# A nanobody against the strand face of a Rieske domain

This site mixes greasy side chains with arginines and glutamates on neighboring strands, so a binder has to cover nonpolar surface without leaving nearby charges unpaired. The target is a Rieske domain-containing protein from a Planctomycetota bacterium. Nothing here has been made or assayed: all structures and effects on binding are predictions.

Target: MAQEVLRVRLADHPQLARPGGAVALKGPGVVLVRGKNKGTLRAFSNVCPHKPKKGRVKVYGEDCQLRCPVHDWTWGRKGQPKGKQAKKPLRELRLVERGGEALIELG

Starting nanobody: EVQLQASGGGLVQPGGSLRLSCAASGIIVGSVQMSWYRQAPGKQREVVATIVSSGRITYQDSVEGRFTISRDMAKNTVYLQMNSLKPEDTAVYFCNASFFRGELYEYWGQGTQVTVSS

Computed backbone of the complex, before any changes:
Amino acid sequence: MAQEVLRVRLADHPQLARPGGAVALKGPGVVLVRGKNKGTLRAFSNVCPHKPKKGRVKVYGEDCQLRCPVHDWTWGRKGQPKGKQAKKPLRELRLVERGGEALIELG
Amino acid sequence: EVQLQASGGGLVQPGGSLRLSCAASGIIVGSVQMSWYRQAPGKQREVVATIVSSGRITYQDSVEGRFTISRDMAKNTVYLQMNSLKPEDTAVYFCNASFFRGELYEYWGQGTQVTVSS
């Protein structure tokens, strides 16, 4: 089955150049996250696993907290659940970082 | 072996039109994502238009309304119709095929020059 490849030019999102930075791309439904230690770039679906019809993960504050505002579930830089409420990880998407772009499998 | 052959560039006056073609072999254009990129002198290569296998299309903001990506399944070819051309559209244009099949595969055609000048 053919998949869609989302192409994100990293220069358009300078917050992703810093450790721990993140951006939510509402249109394609993706959250991009730069790791704090090794700087690994990861992509996740912005669909909240608790309430997938309505919940969407957003990025909040200077520390780029990943949170769904419906029931305030939060996640870490690897998509792992954080805090007392979150019980399911974010859905990670395949990503290849190449030539100043992030190429992300949607679908 | 996948091959992409881009053609149709040329010199045109502002306000003019060109149609670029990307003939593919080794893949079926309807089964993978196809994109047009461009690279102006001294600038980074940028995506212009994309058509995914399902037929959904996206455009760079600066070309939306002026450019149209399309595909012809019988000819296994992707097109970029460029209308209302501006000097800022001057660039080498490249076609690209991309898909994940366990890993990312992508293929590039050779560039075709588009020059918009009086």

Numbering runs sequentially along each chain rather than following an antibody scheme. Edits are always to the binder, and each design is built on and compared with the current lead, initially the starting nanobody.

## CDR2 and CDR3 at the target's N-terminus

Design 1 makes F99L in CDR3, where the phenylalanine only grazes target V5. It ranks far lower, and its placement becomes uncertain. So light a contact does not explain the loss; the ring may help shape the loop.

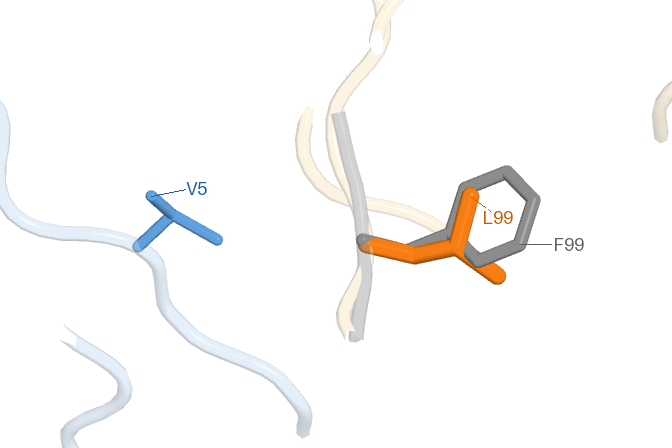
F99L near target V5, with the old side chain gray, the new one orange and target residues blue. Here and below, any dashes link polar atoms that lie close in one sampled model; the text counts only contacts that most of the models share.

Design 2 carries R56Y, replacing a CDR2 arginine that forms a salt bridge with target E4. It ranks higher and becomes the current lead. Y56 has no lasting contact, but binder S53 now hydrogen-bonds to target E4, binder Q33 to target R7, and binder F99 rests against target A2. Removing the arginine may let these residues settle closer.

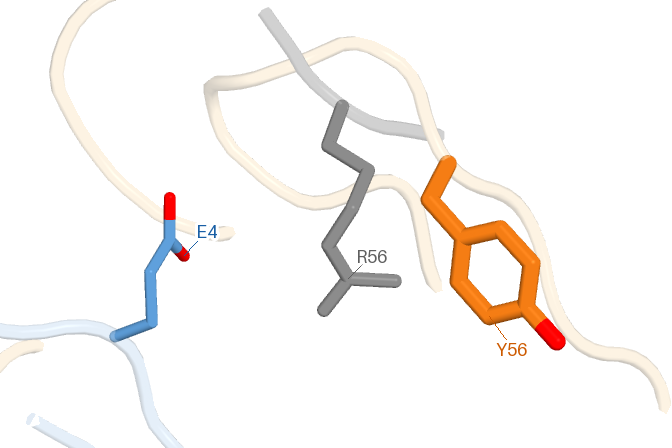
R56Y beside target E4.

In design 3, R101F replaces a CDR3 arginine that brushes target A2. The result ranks lower. The ring lies against target M1, apparently without making up for the arginine.

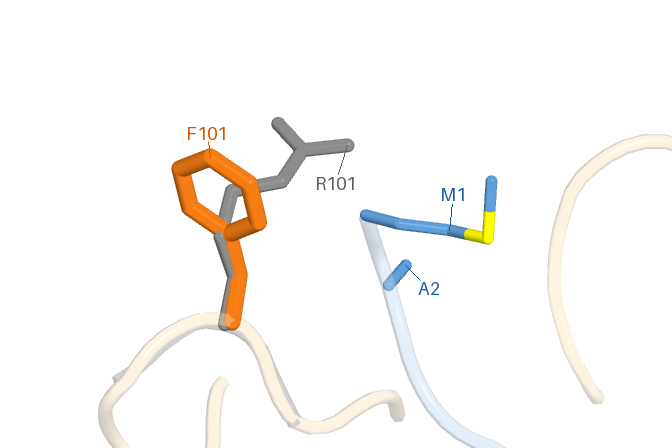
R101F with target M1 and A2.

Design 4 puts R101I at the same lightly contacting position, and also ranks lower. Isoleucine sits against target A2. Both hydrophobic replacements make contact yet lose ground, suggesting that this probably exposed position suits a polar side chain.

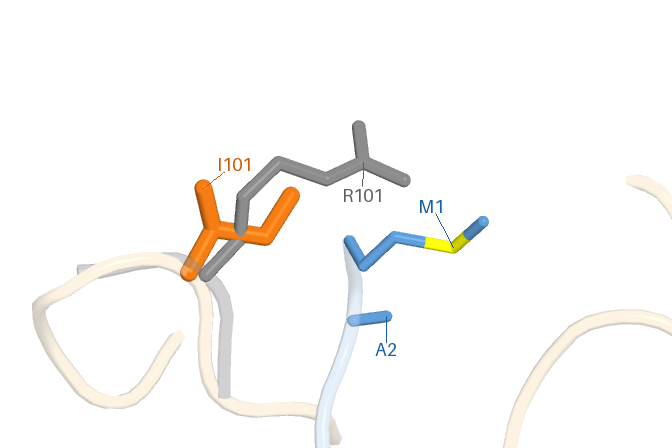
R101I with target M1 and A2.

The edit in design 5, S53G, removes the CDR2 hydroxyl from a residue hydrogen-bonded to target E4. It ranks much lower, with no reliable binding geometry. Glycine may both forfeit the bond and loosen the loop.

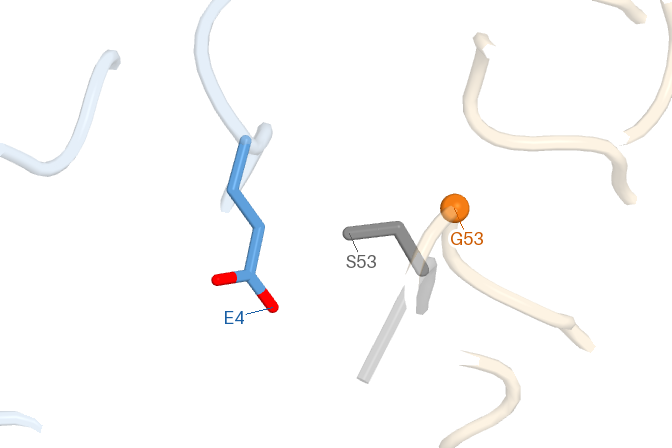
S53G beside target E4.

## The strands around the target's arginines

Design 6 shortens a CDR3 acid with E106D; the glutamate pairs with target R98. This design ranks higher and takes over as the current lead. The binder shifts, and D106 pairs with target R7. Binder Q44, S98 and F100 gain packing against target R9, V5 and V96, respectively. Hydrogen bonds from binder Q33 and S35 to target R7, and from binder Y37 to target R98, disappear. The shorter acid seems to permit a snugger fit while still answering a positive charge.

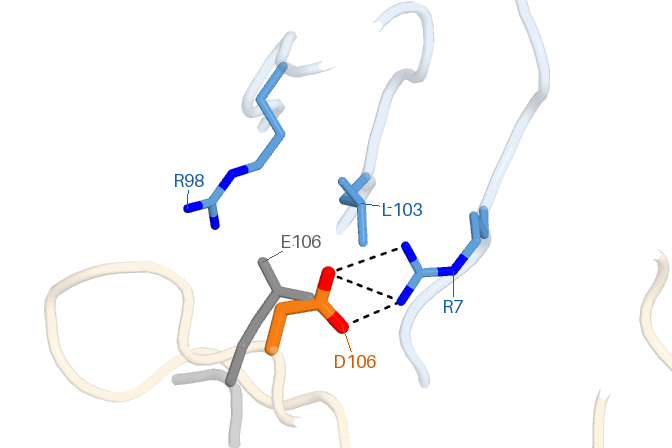
E106D with target R7, R98 and L103.

Design 7 combines G30S and S98L. G30, in CDR1, skims target M1, while S98, in CDR3, touches target V5 and hydrogen-bonds to target R7. The pair ranks far lower. S30 finds no consistent partner, and L98 keeps only the V5 contact. Binder F100 loses target L103 and I104, and binder G102 loses its backbone bond to target R94. CDR3 appears less well seated, though neither edit can be blamed individually.

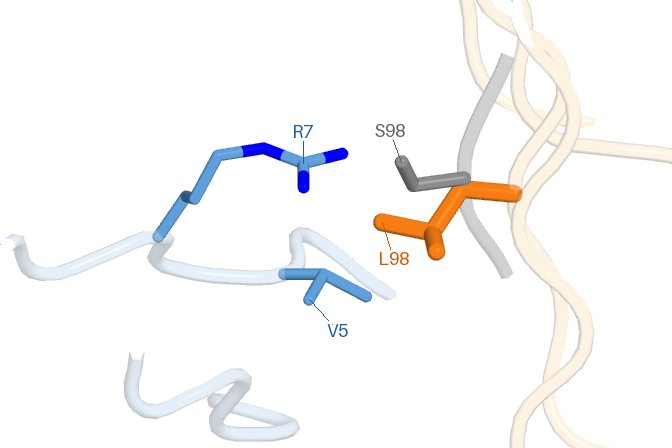
S98L with target V5 and R7.

With D106Y, design 8 exchanges the acid paired with target R7 for an aromatic ring. It ranks much lower and cannot be docked with confidence. Both lost charge and added bulk could be responsible.

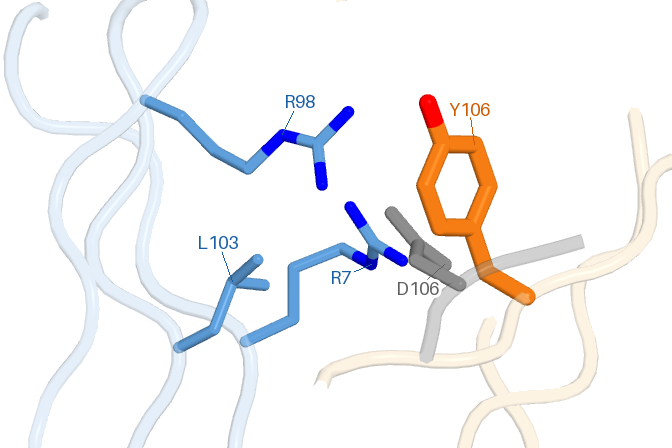
D106Y with target R7, R98 and L103.

Design 9 joins S53G to N96D. In the current lead, S53 lies against target M1 and hydrogen-bonds to the backbone of target A2, while N96 in CDR3 just reaches target R7. The combination ranks far lower, its pose unresolved. S53G was costly alone in an earlier lead, so this says little about aspartate at 96.

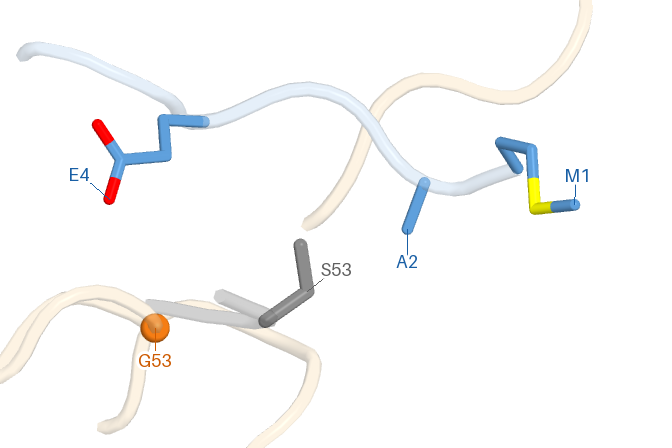
S53G with target M1, A2 and E4.

## The hydrophobic patch around target L103

Design 10 introduces L104S in CDR3, where leucine covers target V96 and L103. The ranking drops sharply, and no dependable pose emerges. A small polar side chain probably leaves this nonpolar surface uncovered.

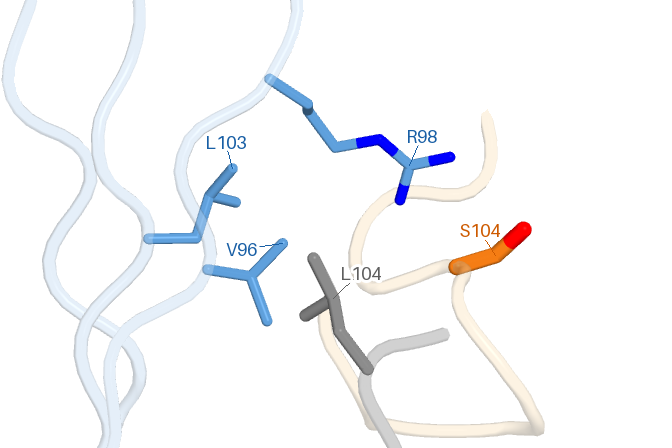
L104S laid onto the earlier lead's pose, with target V96, R98 and L103.

F100D, in design 11, replaces a CDR3 ring nestled among target V5, R94, V96, L103, I104 and E105. It too ranks far lower, with an uncertain placement. Aspartate likely cannot fill that space, and would bring a negative charge against greasy residues and a glutamate.

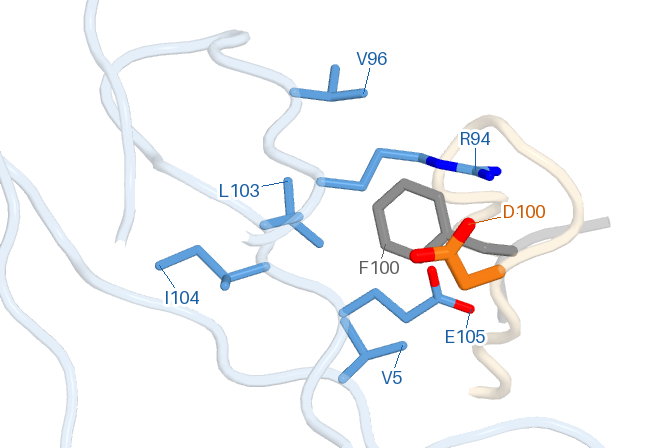
F100D laid onto the earlier lead's pose, among target V5, R94, V96, L103, I104 and E105.

Design 12 makes Y56N and S98L. The tyrosine has no regular partner, and the serine touches target V5 and hydrogen-bonds to target R7. Together they rank higher, and both pass into the current lead. N56 also stays clear of the target, while L98 spans target V5, R7 and L103. Binder N96 gains a hydrogen bond to target R7, and binder D106 adds a salt bridge to target R98, though it nears the like charge of target E101. Binder F100 gives up target I104. Leucine plausibly extends the hydrophobic cover, but it fared badly alongside G30S and is never tried alone, so the credit belongs to the pair.

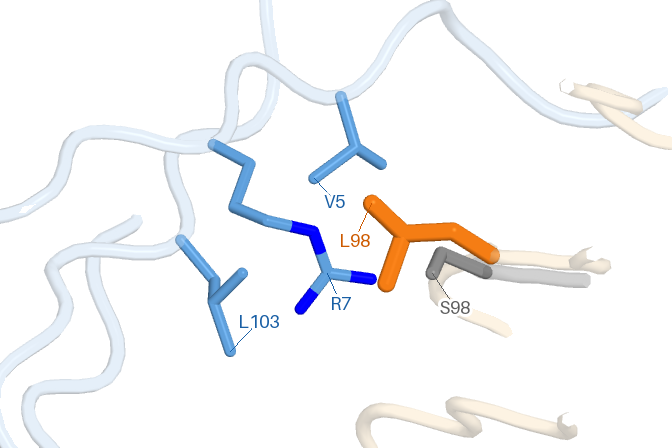
S98L with target V5, R7 and L103.

## The loops along the target's first strand

Design 13 tries F99P, at a residue in light contact with target A2 and V5. It ranks far lower and has no trustworthy pose. Proline removes the ring and constrains the backbone, either of which could distort CDR3.

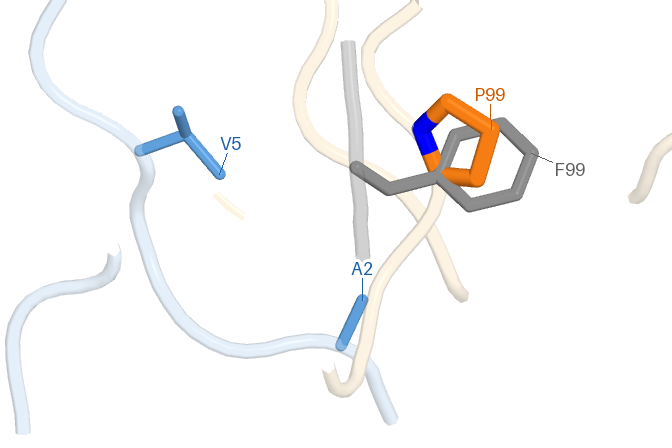
F99P laid onto the earlier lead's pose, near target A2 and V5.

In design 14, L98W enlarges the side chain lying against target V5, R7 and L103. This ranks much lower, leaving the binder's position in doubt. Tryptophan is probably too large for the space.

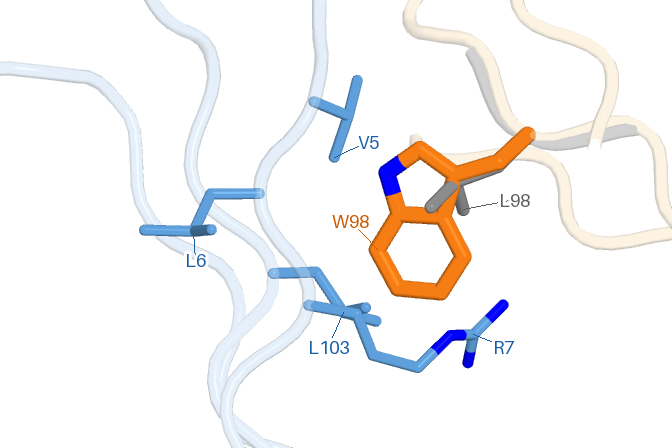
L98W laid onto the earlier lead's pose, with target V5, L6, R7 and L103.

Design 15 uses F99G to strip away the side chain that grazes target A2 and V5. The design ranks far lower. G99 still brushes V5, and binder L104 gains contact with target R98, but binder S31 and S53 lose their hydrogen bonds to the target A2 backbone, and S53 leaves target M1. This suggests that F99 indirectly supports the other loops' hold on the N-terminus.

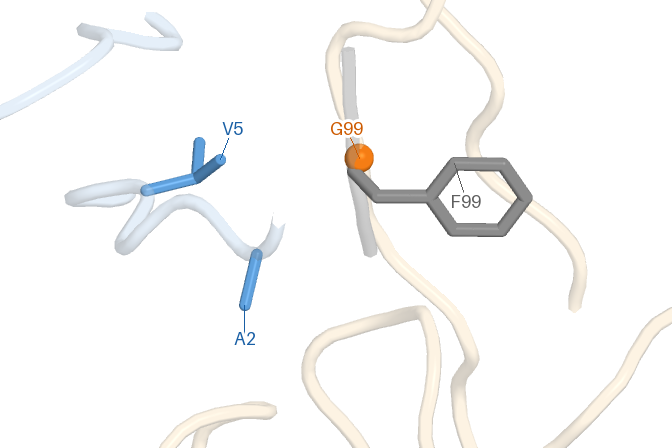
F99G near target A2 and V5.

Design 16 pairs V52A, at a CDR2 residue resting on target E4, with F99T, at the ring skirting target A2 and V5. It ranks much lower. The binder shifts, with A52 still against E4, T99 glancing off V5 and binder F100 regaining target I104. The same N-terminal contacts vanish as with F99G, which points toward position 99, although V52A may contribute.

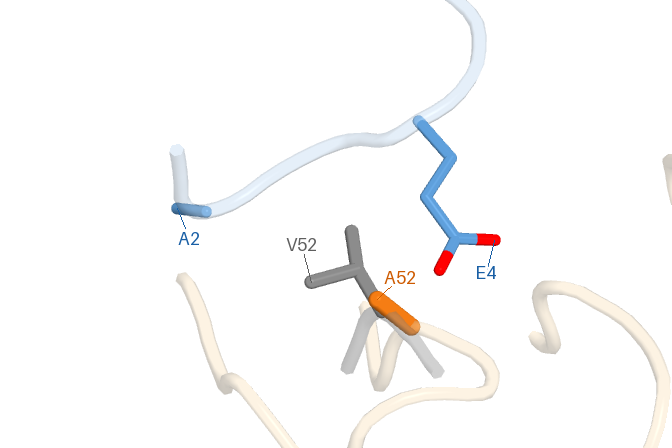
V52A with target A2 and E4.

Design 17 combines L98D and F100V. The leucine contacts target V5, R7 and L103, and the phenylalanine contacts target V5, R94, V96, L103 and E105. The pair ranks far lower, without a credible pose. Adding charge and shrinking the ring probably undermine the hydrophobic contact, but their effects cannot be separated.

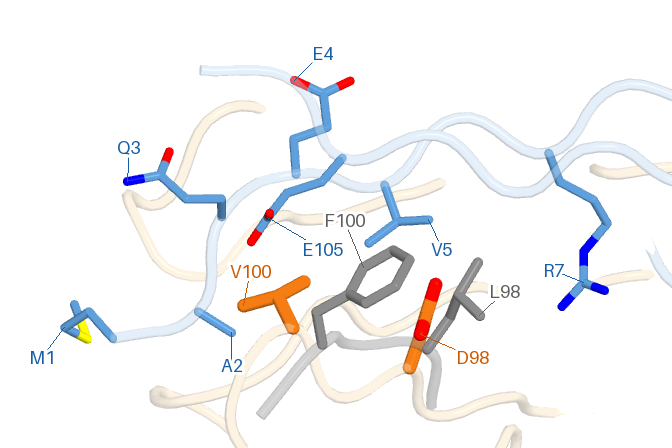
L98D and F100V laid onto the earlier lead's pose, with target M1, A2, Q3, E4, V5, R7 and E105.

## The interface as a whole

The best overall is design 12, which differs from the start by R56N, S98L and E106D. It ranks far higher than the starting nanobody, and its interface is predicted with confidence.

Its sequence: EVQLQASGGGLVQPGGSLRLSCAASGIIVGSVQMSWYRQAPGKQREVVATIVSSGNITYQDSVEGRFTISRDMAKNTVYLQMNSLKPEDTAVYFCNALFFRGELYDYWGQGTQVTVSS

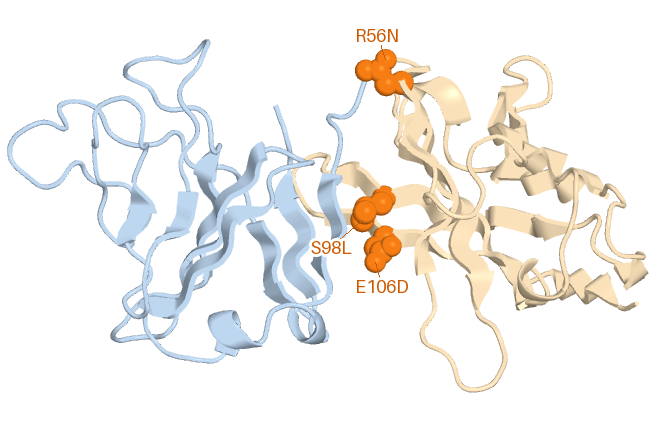
The final complex, with the target pale blue, the binder pale orange and side chains that differ from the start as orange spheres.

The predictions favor hydrophobic CDR3 side chains over target V5, V96 and L103: phenylalanine at binder 100, leucine at 104 and, in the company of N56, leucine at 98. Beside them, they favor a short acid at binder 106 facing target R7 and R98. Binder Y37, N96 and W108 also surround target R7, while framework Q44 and R45 reach target R9 and E101, respectively.

At the target's N-terminus, the models favor serine at binder 53 and a neutral residue over arginine at 56. They also prefer F99 and R101 to every replacement tried, despite their slight contacts. The changes to avoid are small polar or charged residues over the hydrophobic patch, tryptophan at 98, tyrosine at 106, glycine at 53, hydrophobic residues at 101 and loss of the ring at 99.